# A minibinder against muconolactone Delta-isomerase

The binder covered a patch of muconolactone Delta-isomerase where an exposed strand edge runs beside a helix, with nonpolar side chains flanked by polar and charged ones. Nothing was tested at the bench: all structures and effects on binding were computed.

Target sequence: MPEYLVRIALKRPDTIDDRTWAAVLDAERAVGLDYRRRGAIQRIWRVPGTTSNVGIWSAPDVSELDQLLAGLPAFRYLTIKVEALARHYLEADQ

Starting binder, 92 residues: SAYIDPESYREGRRLARTADSSPRLAGFTRDGGERRLTLAVVERPEEDGEVAVAYFTVPVPEDEPLSDVARRYEALSPDEQEAAIAEAFAAQ

In the starting model, the binder's first strand paired with the target's strand, with backbone hydrogen bonds from binder A26, F28, R30 and the adjoining loop residue G32 to target A84, V82, I80 and L78, respectively. Binder L25, F28 and L66 gathered around V62 on the target helix. Binder R30 and R35 formed salt bridges with target D66, and binder S67 hydrogen-bonded to target S63.

## The face against the target helix

As I read the prediction, L25F/R35I/L66R was a large loss for binding relative to the start. The design could not be placed reliably on the target, so only the old contacts offered clues. Both leucines had touched target V62, and R35 had paired with target D66. Disturbing the nonpolar cover while removing a salt bridge was a plausible cause, though no single change could be blamed. The start remained the best design so far.

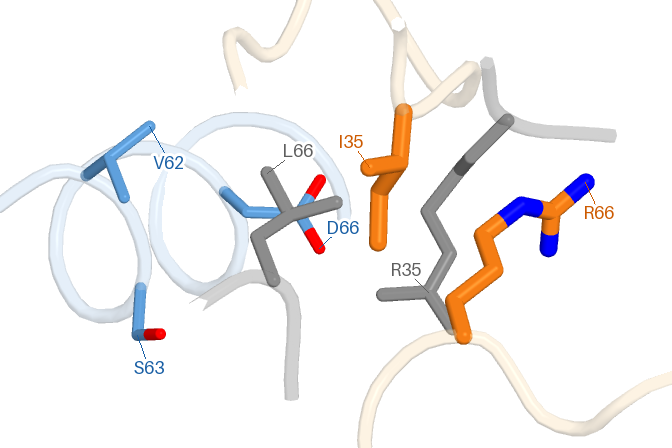
L66R and R35I laid onto the earlier pose near target V62, S63 and D66, with old side chains gray, new ones orange and target residues blue. Each close-up shows one of several predicted models, with close polar atoms joined by dashes; a bond that most other predictions lack is treated as absent in the text.

## Behind the contact surface

A70V gave a better predicted binder and was carried forward. Neither alanine nor valine at this position in the binder's second helix kept steady contact with the target. Elsewhere, binder L25 reached target A84 and binder R30 reached target F75, while binder D31 and G32 lost their hydrogen bonds to target T79 and L78. The larger side chain may have adjusted how the binder sat.

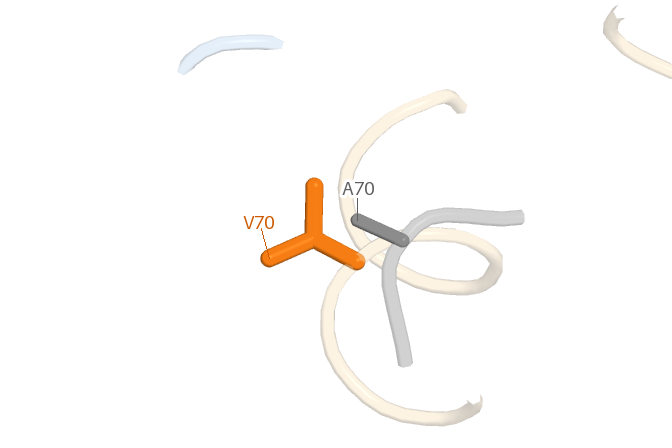
A70V, with no target residue near enough to draw.

Y55R was evaluated next and was predicted to bind more strongly than the best design so far, so it was kept. This third-strand position had no lasting target contact before or after. Binder S67 gained a hydrogen bond to the backbone of target S63, which suggested an indirect effect without explaining how it arose.

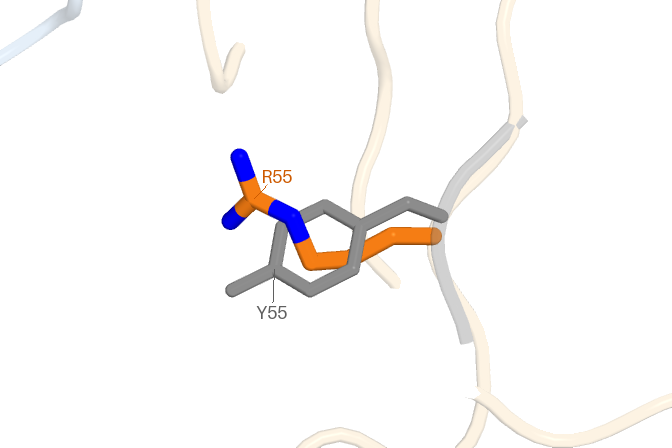
Y55R, with no target residue within drawing range.

## The end of the paired strand and the periphery

Built into the best design so far, D31E preserved modelled binding and was not kept. At the end of the binder's first strand, aspartate had only grazed target T79, whereas the longer glutamate rested against it. That contact apparently added little alone.

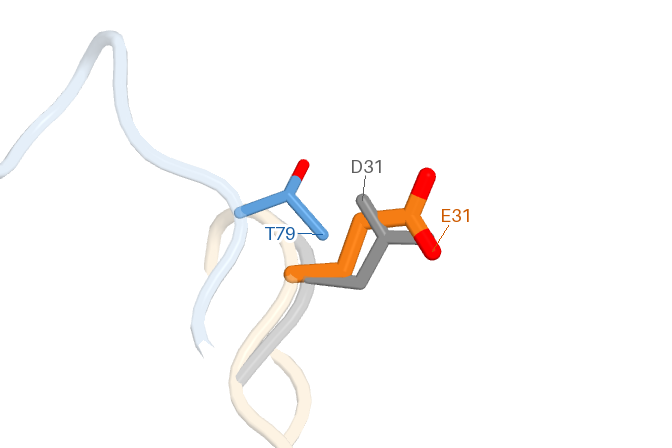
D31E beside target T79.

For predicted binding, D63S was neutral, and it too was set aside. This binder loop position held no steady contact with the target as either aspartate or serine.

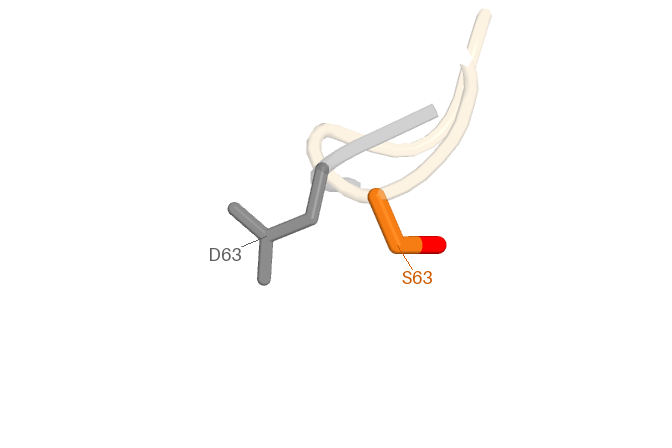
Binder change D63S, with no target residue close enough to show.

By my reading, P6R/D31E/D63S was a gain for predicted binding, and all three changes were carried forward. Binder E31 again lay against target T79, while position 6 in the first helix and loop position 63 made no stable target contact. D31E and D63S had each been neutral alone, which pointed to P6R or to the combination. The contacts did not settle which.

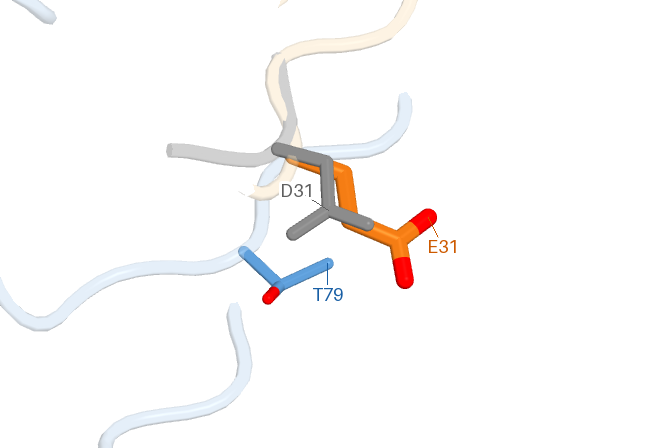
D31E, from P6R/D31E/D63S, beside target T79.

## Side chains along the paired strand

L25D made a far worse binder in the prediction and was dropped. Leucine had spanned target V62 and A84, but aspartate touched only V62. Setting a carboxylate against this nonpolar patch probably cost it favorable contact with water and offered no charged partner in return.

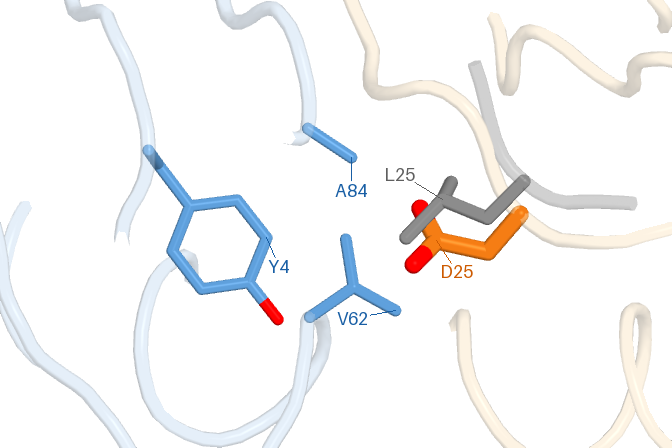
L25D with target Y4, V62 and A84.

On evaluation, R30H was expected to bind more weakly than the best design so far. Histidine retained the backbone hydrogen bond to target I80 and the contact with target F75, but no longer nestled against I80, and the salt bridge to target D66 became a hydrogen bond. A shorter, mostly uncharged side chain seemed only a partial substitute, and arginine stayed.

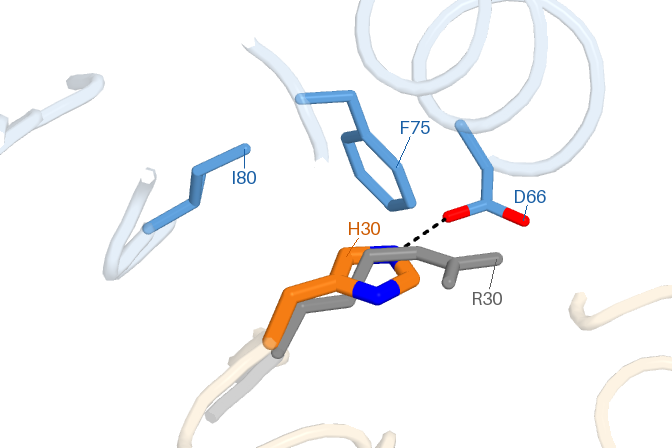
R30H with target D66, F75 and I80.

Introduced into the best design so far, T29W greatly loosened computed binding and was rejected. Tryptophan touched target K81 as threonine had, but binder R30 lost its packing against target I80, and binder E31 lost target T79. Threonine suits a strand, and the bulky ring may have pushed the neighboring stretch out of position.

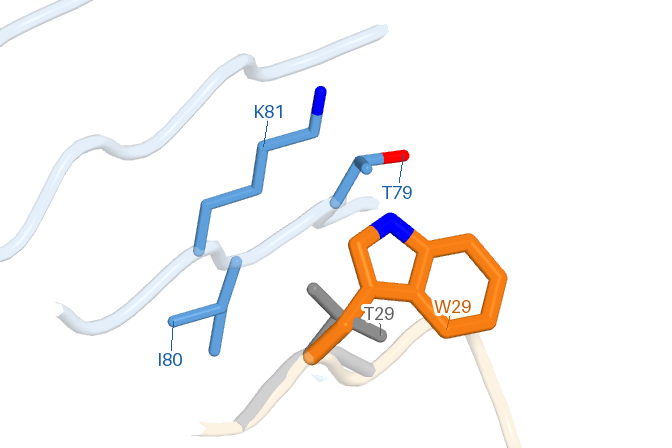
T29W with target T79, I80 and K81.

As far as modelled binding went, F28Y was neutral. Phenylalanine had lain among target V62, D66, L69 and V82. Tyrosine gave up L69, added a hydrogen bond to D66 and kept the backbone pairing with V82. The polar gain may have offset the nonpolar loss, and F28 was retained.

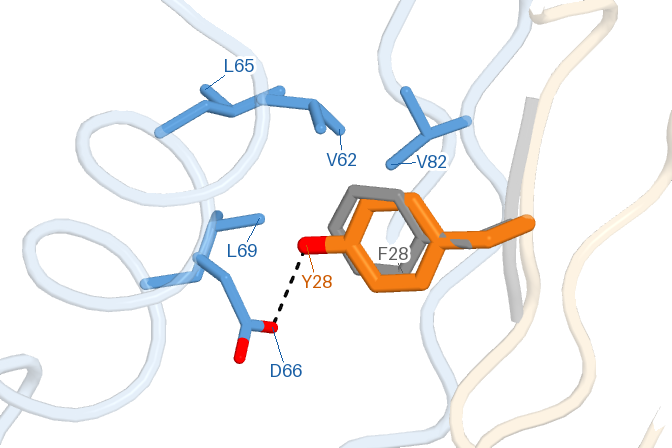
F28Y among target V62, L65, D66, L69 and V82.

## The binder's sheet and its pairing edge

I read A52P as a non-event for predicted binding, and it was not adopted. Neither residue at this third-strand position engaged the target steadily. Proline often disrupts strands, but no binding penalty was apparent here.

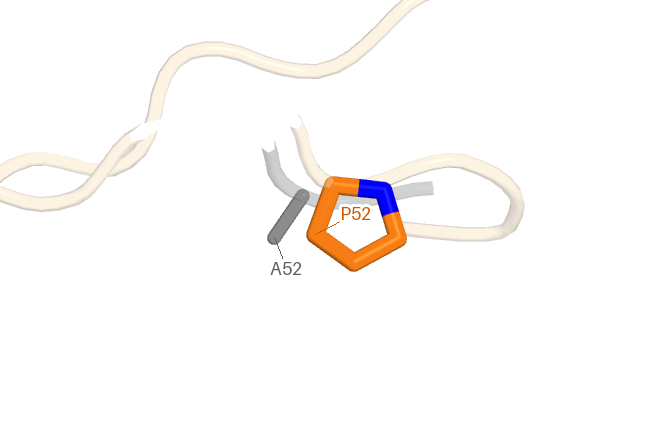
A52P, with no target residue near enough to appear.

A26K brought no appreciable change in computed binding, so alanine stayed. Lysine kept the backbone hydrogen bond to target A84 and added a salt bridge to target E83. Surface charge pairs compete with water, which might explain why this one earned so little.

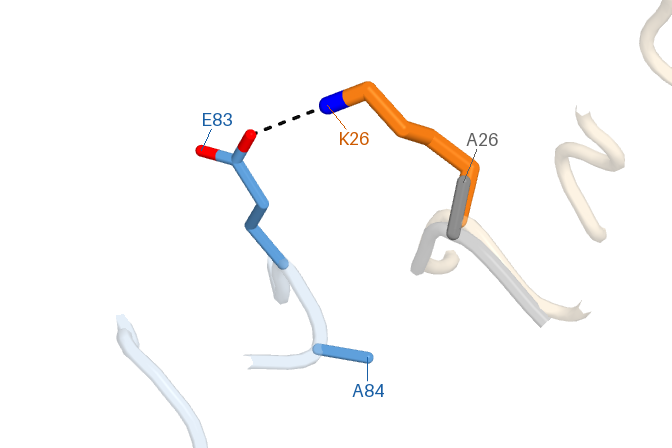
A26K with target E83 and A84.

When evaluated, A26K/F28Q/T29W was predicted to bind far more weakly than the best design so far and was discarded. No dependable bound arrangement emerged. A26K alone had been tolerated, whereas T29W alone had been very damaging and might have sufficed here. Polar glutamine may also have served poorly against target V62, L69 and V82, but F28Q was never isolated.

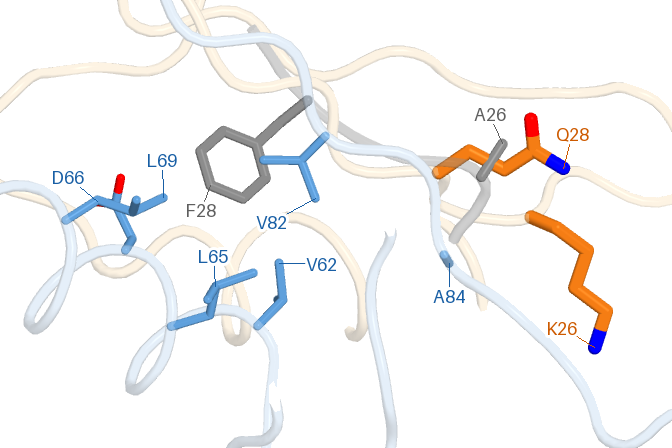
F28Q and A26K laid onto the earlier pose, with target V62, L65, D66, L69, V82 and A84.

Added to the best design so far, A19G/A26L/E43F loosened predicted binding and was not kept. Binder L26 maintained the backbone bond to target A84 without gaining contacts. Binder positions 19, in a loop, and 43, in the second strand, had no persistent target contact before or after. The contacts left this loss unexplained.

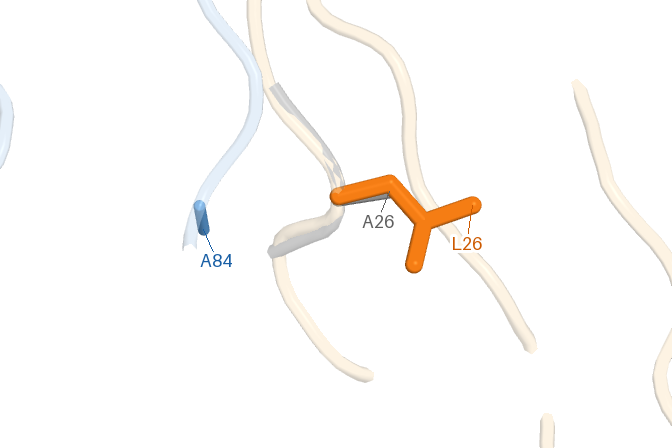
A26L beside target A84.

## Between the target's strand and helix

For expected binding, F28I/E31D/V70S was strongly detrimental, and it was dropped. Binder I28 held target V62 and V82 but missed D66 and L69. Binder D31 touched and hydrogen-bonded to target T79, while S70 lacked valine's faint contact with target V62. Binder T29 and R30 also lost packing against target K81 and I80, and binder S67 lost its bond to the backbone of target S63. The interface seemed to have slackened broadly, with no one change identifiable as the cause.

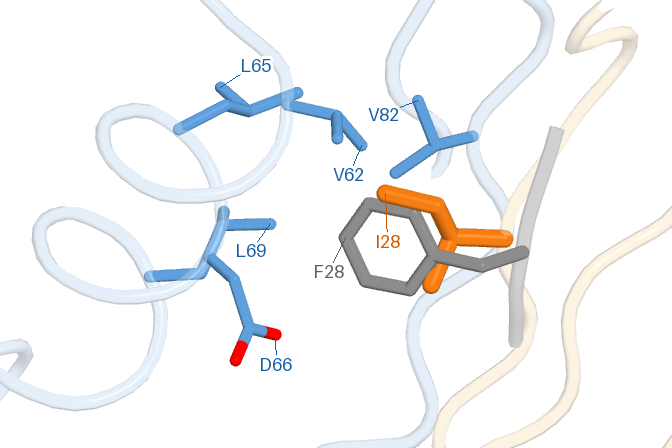
F28I among target V62, L65, D66, L69 and V82.

As I saw it, R30Y was a large loss for predicted binding, and arginine again stayed. Tyrosine preserved the contacts with target F75 and I80, including the backbone bond, but lost the salt bridge to target D66. Binder R35 gained packing against D66, and binder S67 lost its bond to the backbone of target S63. Histidine had at least hydrogen-bonded to D66 and had suffered less, which suggested that engaging this carboxylate mattered.

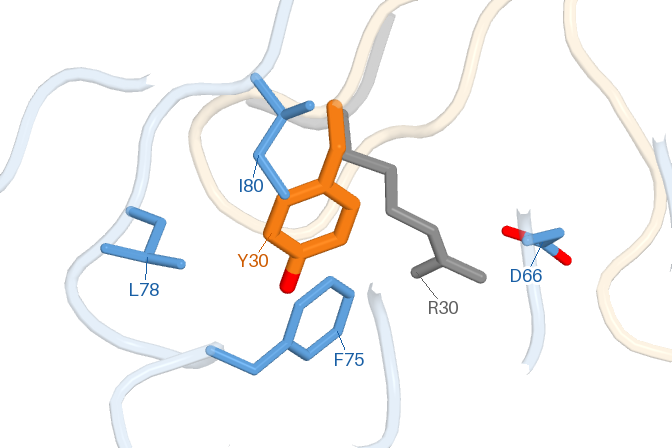
R30Y with target D66, F75, L78 and I80.

## The whole interface

The best design overall carried P6R/D31E/Y55R/D63S/A70V and was predicted to bind far better than the start, with a confidently modelled interface.

Final sequence: SAYIDRESYREGRRLARTADSSPRLAGFTREGGERRLTLAVVERPEEDGEVAVARFTVPVPESEPLSDVVRRYEALSPDEQEAAIAEAFAAQ

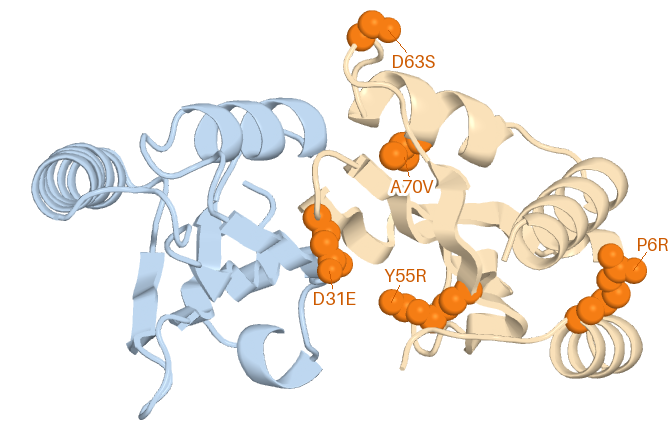
The final complex, with the target pale blue, the binder pale orange and side chains that differ from the start as orange spheres.

The predictions favored a binder strand paired through positions 26, 28 and 30 with target A84, V82 and I80. Along it, they favored nonpolar leucine at 25 against target V62 and A84, an aromatic ring at 28, compact threonine at 29, and arginine at 30 to reach target D66. Binder R35, L66 and S67 completed the contact with the target helix, though none was varied alone.

Away from direct contact, the predictions preferred valine at binder position 70 and arginine at 55, and they favored P6R/D31E/D63S as a set. An added contact at 26 or 31 was not enough by itself. The changes to avoid were a negative charge at 25, tryptophan at 29, and a ring in place of the long, positively charged side chain at 30.